Designing a minibinder for a cyclic nucleotide-binding domain

Our target is a cyclic nucleotide-binding domain-containing protein from Gammaproteobacteria.

Target sequence: MDEQRIDLLMQVPVFGAIRKDIIARLVEKAPLIQVQQGDYLFHEGDKGTSMYIIESGRMSVIKHWDGDKYLLKQLSQGDCIGEMALFDFFPRSASIISTEKTELIEITAEDLLNIYHRDLEQFTLLQMNLGREVTRRLRNADERLFEKRMQTSIDGDEVSFHPYIEIKEIQH

Starting binder sequence: MSEYERMKEALAELKKLPDSPLNRVRIGILIAAILYAEIEDPDYDFDEENEEFLKELFKKDPERLKEFLERLEKARKEQ

The two are predicted to dock like this:
Amino acid sequence: MDEQRIDLLMQVPVFGAIRKDIIARLVEKAPLIQVQQGDYLFHEGDKGTSMYIIESGRMSVIKHWDGDKYLLKQLSQGDCIGEMALFDFFPRSASIISTEKTELIEITAEDLLNIYHRDLEQFTLLQMNLGREVTRRLRNADERLFEKRMQTSIDGDEVSFHPYIEIKEIQH
Amino acid sequence: MSEYERMKEALAELKKLPDSPLNRVRIGILIAAILYAEIEDPDYDFDEENEEFLKELFKKDPERLKEFLERLEKARKEQ
Repeated sequence: MDEQRIDLLMQVPVFGAIRKDIIARLVEKAPLIQVQQGDYLFHEGDKGTSMYIIESGRMSVIKHWDGDKYLLKQLSQGDCIGEMALFDFFPRSASIISTEKTELIEITAEDLLNIYHRDLEQFTLLQMNLGREVTRRLRNADERLFEKRMQTSIDGDEVSFHPYIEIKEIQH
Repeated sequence: MSEYERMKEALAELKKLPDSPLNRVRIGILIAAILYAEIEDPDYDFDEENEEFLKELFKKDPERLKEFLERLEKARKEQ
């Protein structure tokens, strides 16, 4: 069980080139977070200081605008969620809802600090991996905002990157 | 405000806080993210202060600085 979680996490981009014993220590200390289908991990505007990595399941990133919900992205195994919260400077920028039963590992800045103290070389590699993931995530968000601003209206008929209203049904 | 601009603002705020190991962790990760963004997007200016911070961060471990620069160079290849 812990061994399966460790092996899975060794495959995700955030932990690229990170030793197994470092990951094992994270798994040992981190609670397994379970979110049932239709439940939220957190809502847009919430305060929070943790990031998460999906170990299994599927989640959607949603933003609210003018009373409607818009799907920004679907997330699955290995995806990072909420890494900007590690910096503790803005509320959650989107809501995250499970579209099927989802299991996650929660990682805090203190967890990263513990790695820093234990093994500076491994921390440096992890720092680089996290920076890359943060940047990749921000590029995707900017593209959606740019495309939305260029449209004269929000149109659910467009093929890619368009929010739509299906999420309203999941609320209740 | 773009998320790049939010990162730069956050970095400025973090640098105002008292120096602590936790703050150094946060600053380091944020600088890594900013550097990737500046390398991958020609619209962003490369910030000399972030380069100097990186050099100071790895001052006692030049092998890690070399590895970091090699990873950046690889990421800068034409895509």

Every structure here is computed, and every change in binding is a model's prediction about the interface, with nothing measured.

We begin with R6I and R26Y, in the binder's first and second helices, and the modelled interface deteriorates. Neither this design nor the starting one settles into a reliable position on the target, so we have no contacts to explain the difference. The starting sequence remains our baseline.

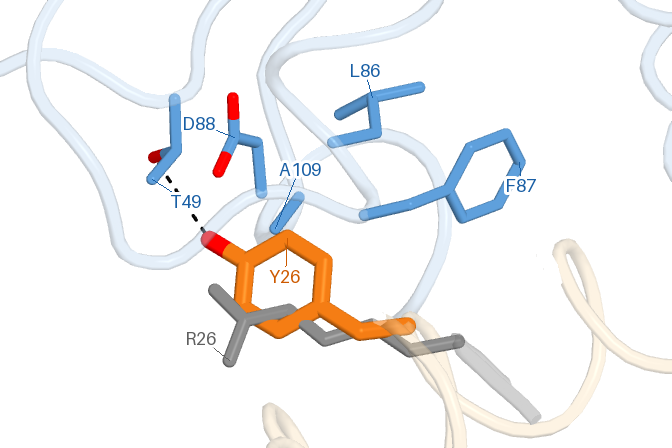
R26Y near target Leu86, Phe87 and Ala109, with the old side chain gray, the new one orange and target residues blue. Here and below, any dashes link polar atoms that lie close in one sampled model; a bond that most other predictions lack is treated as absent in the text.

Next come R6K, R64V and L72I, and the modelled interface improves greatly. The binder now has a well-defined placement. Its Lys6 rests on target Phe90, while in the fourth helix Val64 meets target Leu120 and Thr124, and Ile72 meets target Met128. A compact, nonpolar valine plausibly suits that patch better than a long, charged arginine, though we cannot divide the credit. All three substitutions enter the baseline.

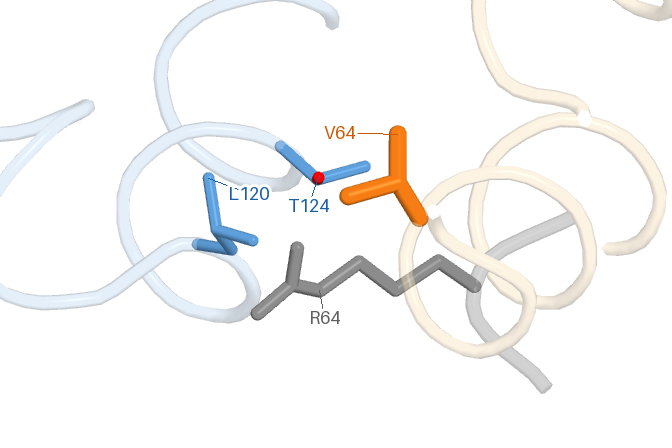
R64V beside target Leu120 and Thr124, with the old and new binders superimposed.

With S2T and A33E, the modelled interface deteriorates sharply, and the placement becomes uncertain. In the baseline, binder Ser2 has no lasting contact, but Ala33 fits against target Gly131 and Val134, and its backbone hydrogen-bonds to target Thr135. Such a close approach probably leaves little room for a charged glutamate.

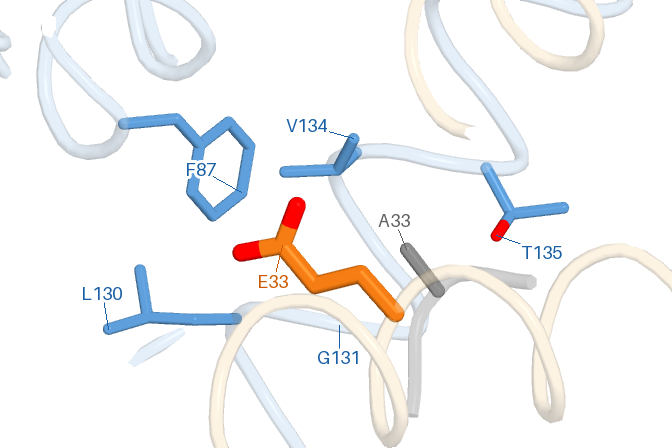
A33E laid onto the earlier design's pose, near target Gly131, Val134 and Thr135.

Now take R24D and E78D. The modelled interface deteriorates badly, again without a dependable pose. The baseline's Arg24 hydrogen-bonds to target Tyr116, and its Glu78 forms a salt bridge with target Arg132. Aspartate is shorter than either, so both partners may be out of reach.

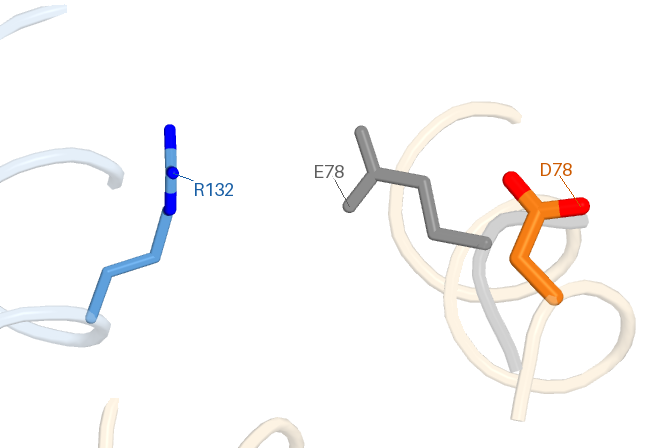
E78D beside target Arg132.

M7E with E63H also makes the modelled interface deteriorate steeply, leaving no clear placement. Removing binder Glu63 could relieve repulsion from nearby target Glu121. But binder Met7 lies against target Leu138, and putting a charge in that hydrophobic contact may cost much more.

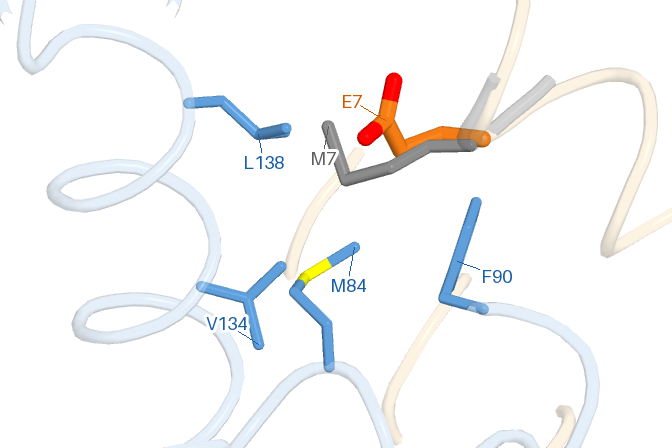
M7E near target Met84, Phe90, Val134 and Leu138.

When we pair S2K with E78D, the modelled interface deteriorates. The binder's new Lys2 only grazes target Glu147, and Asp78 has no stable partner where glutamate bridges to target Arg132. The charge is preserved, so the missing methylene is a likely reason for the lost bridge.

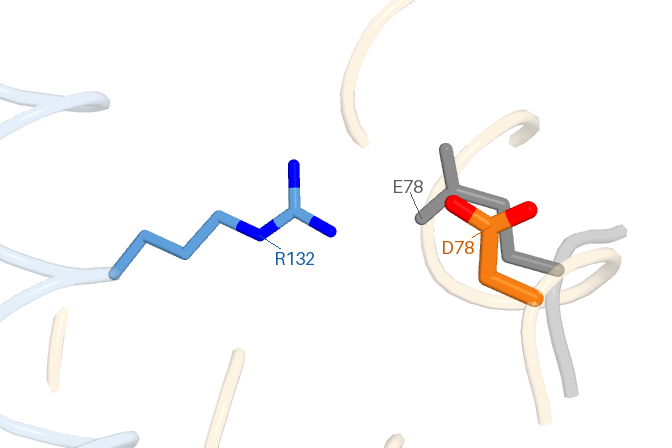
E78D and target Arg132.

L30Y and I34N both alter the second helix, and the modelled interface deteriorates markedly. The baseline's Leu30 sits against target Phe87, while its Ile34 just brushes target Thr135. The new design cannot be placed reliably, so we can only infer that a bulkier, hydroxyl-bearing ring or a polar amide suits this face poorly.

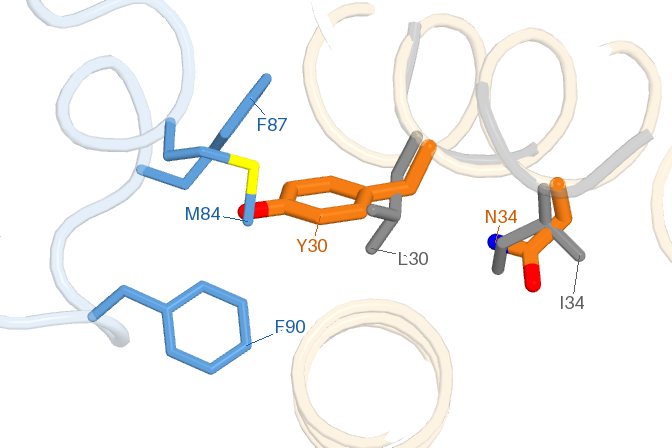
L30Y and I34N near target Met84, Phe87 and Phe90.

Moving to the first helix, we try Y4G, A10L and E13K, and the modelled interface deteriorates. Binder Ala10 nestles against target Phe89 and Phe90, whereas the larger leucine meets target Phe87 instead. Lys13 gives up the glutamate's contact with target Phe89, and binder Lys6 leaves target Phe90 to approach the like-charged target Arg144. The helix seems to shift, and a new salt bridge from binder Glu3 to that arginine does not compensate. Position 4 has no lasting contact either way, though glycine can weaken a helix.

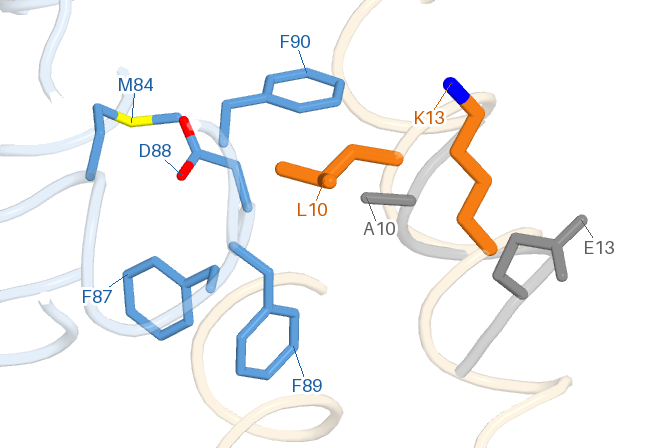
A10L and E13K near target Phe87, Phe89 and Phe90.

For K6E and R26V, the modelled interface deteriorates considerably. Binder Glu6 hardly reaches target Phe90, on which the lysine rests. Val26 touches target Phe87, but cannot supply the arginine's hydrogen bond to the backbone of target Leu86. The salt bridge from binder Glu78 to target Arg132 also disappears, so the effects seem to travel.

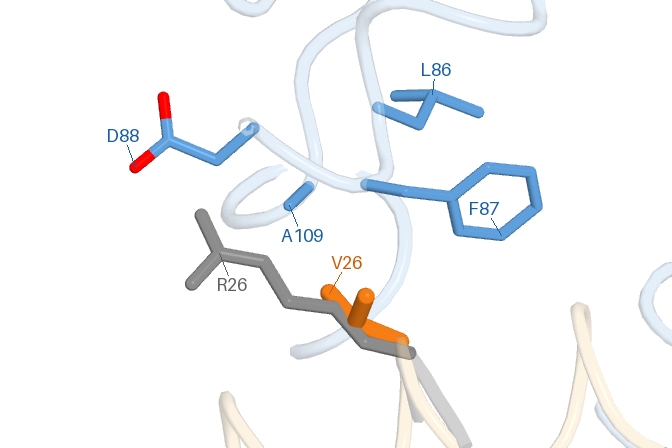
R26V near target Leu86, Phe87, Asp88 and Ala109.

V25A and F68Y look modest, yet the modelled interface deteriorates heavily and the pose is no longer trustworthy. Binder Val25 occupies a patch formed by target Leu113, Tyr116 and Phe123, which alanine would probably underfill. Binder Phe68 lies on target Met128, where an added hydroxyl may lack a partner. Either could be responsible.

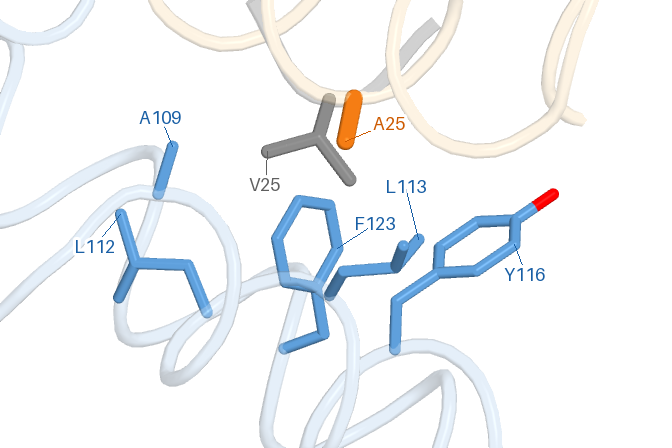
V25A near target Leu113, Tyr116 and Phe123.

The next design carries E3D and R71Y, and the modelled interface deteriorates substantially. Binder Asp3 still touches target Leu138, but brings its negative charge close to target Asp142. Tyr71 keeps the arginine's contact with target Met128 and hydrogen bond to target Asn129, while losing target Leu125. Repulsion and reduced packing may both contribute.

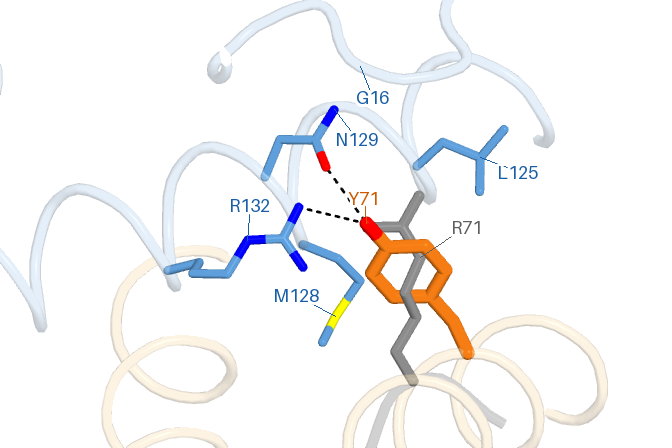
R71Y near target Leu125, Met128 and Asn129.

Combine R24I, Y36W and V64N, and the modelled interface deteriorates severely, with no reliable placement. Binder Ile24 cannot offer the arginine's hydrogen bond to target Tyr116. Tryptophan enlarges the binder ring that lies along target Met128, Arg132 and Thr135, and Asn64 puts a polar group where valine meets target Leu120. All are plausible costs.

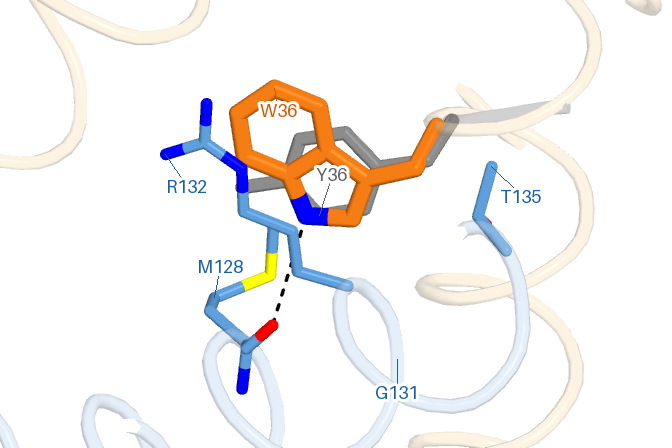
Y36W near target Met128, Gly131, Arg132 and Thr135.

With M7L and E67K, the modelled interface improves greatly. Binder Leu7 preserves the methionine's hydrophobic contact with target Leu138. At binder position 67, glutamate lies against target Thr124 and Leu125, while lysine forms a salt bridge with target Glu121. Complementary charge is an appealing explanation, but the leucine may matter too, and the backbone of binder Gly28 gains a hydrogen bond to target Gln127. We carry both substitutions into the baseline.

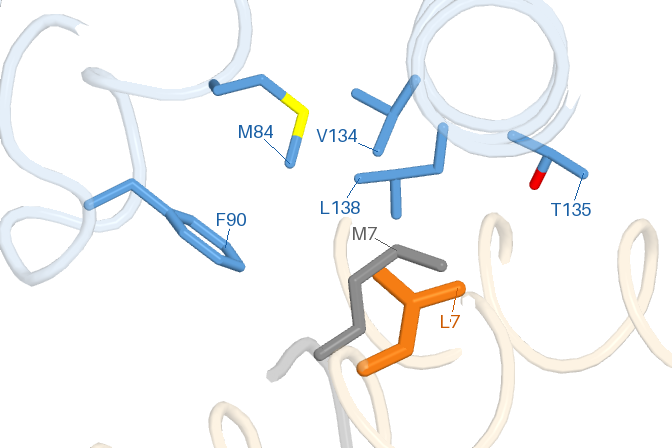
M7L near target Met84, Phe90, Val134 and Leu138.

In the third helix, E56K and F58H make the modelled interface improve. Binder position 56 has no persistent contact before or after. Phe58 lies against target Leu120, Phe123, Thr124 and Gln127. Histidine lets go of Phe123 but stays against Leu120 and Thr124, and adds hydrogen bonds to Thr124 and Gln127. A polar ring seems to suit this partly polar site, although it is not tested alone. Both substitutions join the baseline.

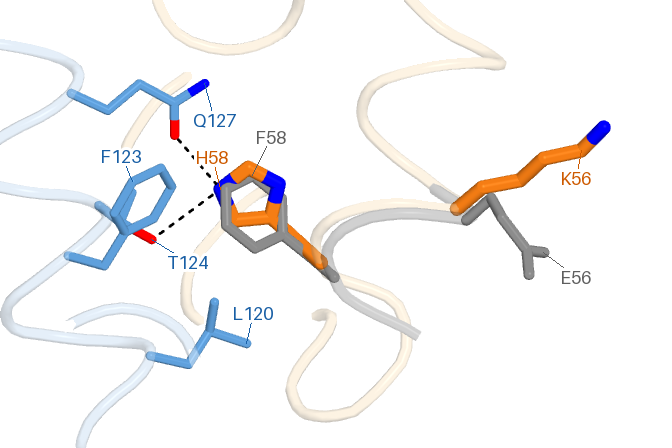
F58H and E56K, shown with target Leu120, Phe123, Thr124 and Gln127.

Then we have L22W and Y36W, for which the modelled interface deteriorates sharply. Binder Leu22 touches target Ala109, Glu110 and Leu113; tryptophan keeps Ala109 but trades the others for target Leu86 and Leu112. Binder Trp36 retains the tyrosine's packing, yet hydrogen-bonds to the backbone of target Met128 in place of target Arg132. Binder Gly28 loses its bond to target Gln127, suggesting that the larger rings unseat the second helix.

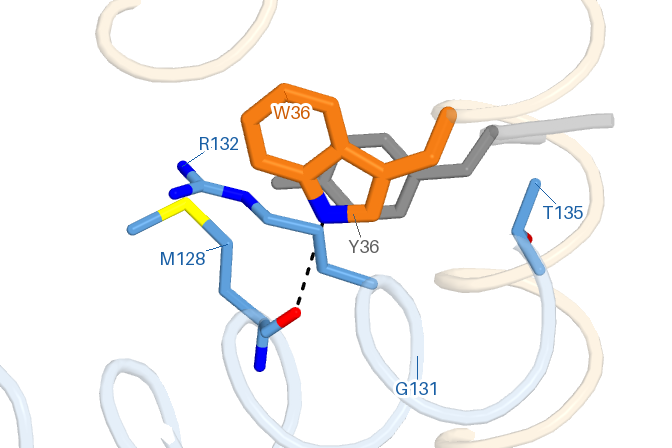
Y36W beside target Met128, Gly131, Arg132 and Thr135.

Under E3L and R26Y, the modelled interface deteriorates a great deal. Binder Leu3 still lies against target Leu138 and Arg139, but forfeits the glutamate's salt bridge with target Arg144. Tyr26 keeps the arginine's hydrogen bond to the backbone of target Leu86, though neighboring binder Val25 and Ile29 lose some packing. The missing bridge or a slightly displaced helix could account for the result.

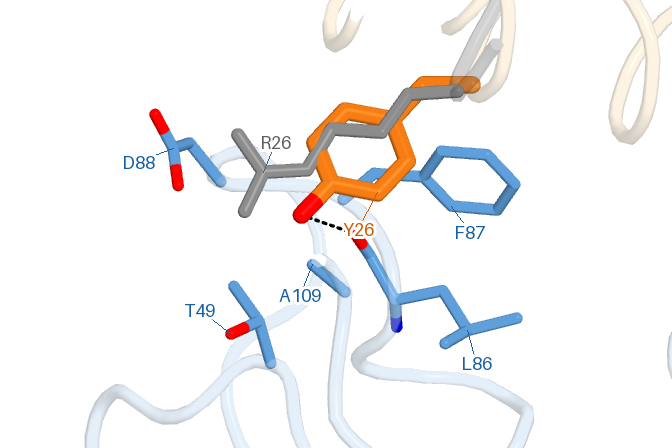
R26Y near target Leu86, Phe87 and Ala109.

With K6R and L54I, the modelled interface deteriorates strongly. In this baseline, binder Lys6 only skims target Phe90, whereas arginine rests on it and forms a salt bridge with target Asp88. Binder position 54 grazes target Gln127 with either side chain. Binder Ala10 loses target Phe89, but Leu14 and Leu17 gain it. These contacts do not explain so large a decline.

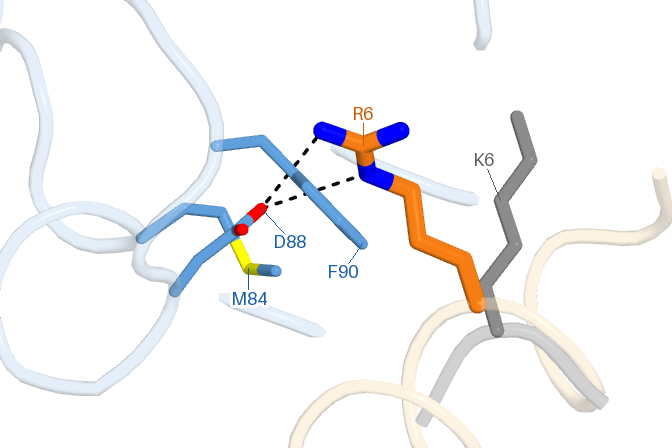
K6R near target Met84, Asp88 and Phe90.

Our best design therefore carries R6K, M7L, E56K, F58H, R64V, E67K and L72I. Its modelled interface is confidently placed and greatly improved over the start, though whether it really binds is unknown.

Final binder sequence: MSEYEKLKEALAELKKLPDSPLNRVRIGILIAAILYAEIEDPDYDFDEENEEFLKKLHKKDPEVLKKFLERIEKARKEQ

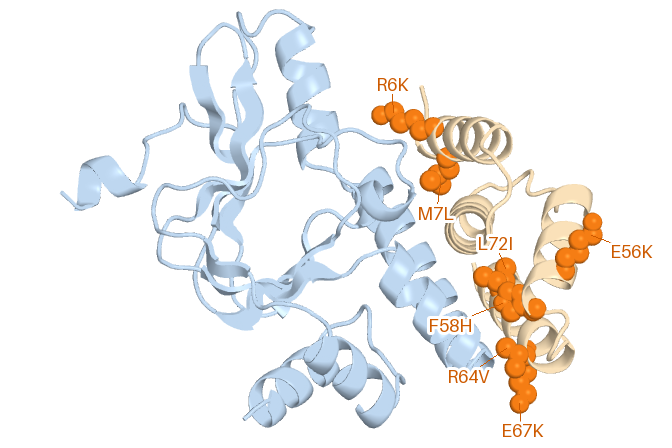
The whole final complex, with the target pale blue, the binder pale orange and side chains that differ from the start as orange spheres.

So what does this target want? Since the substitutions always come in groups, each preference is an inference. The predictions favor a closely fitted, largely hydrophobic second helix in the binder: Leu22 and Val25 against target Leu113, Ile29 and Leu30 against target Phe87, and a small Ala33 against target Gly131. Binder Arg26 and Tyr36 combine packing with hydrogen bonds, to the target's Leu86 backbone and Arg132 respectively.

On either side, they favor binder Leu7 on target Leu138, a small Ala10 beside target Phe89 and Phe90, and nonpolar Val64 and Phe68 along target Thr124 and Met128. Binder His58 supplies a ring that can hydrogen-bond to target Thr124 and Gln127, and binder Glu3 and Glu40 pair with target Arg144 and Arg139. Lysine is favored at binder positions 6 and 67, although the salt bridge from Lys67 is not evident in the final model.

The predictions argue against charges at binder positions 7 and 33, tryptophan at 22 and 36, trimming Val25, replacing Arg26, and shortening Glu3 or Glu78 to aspartate. Above all, they favor side chains that fit without disturbing their neighbors, since a promising new contact can accompany a poorer modelled interface.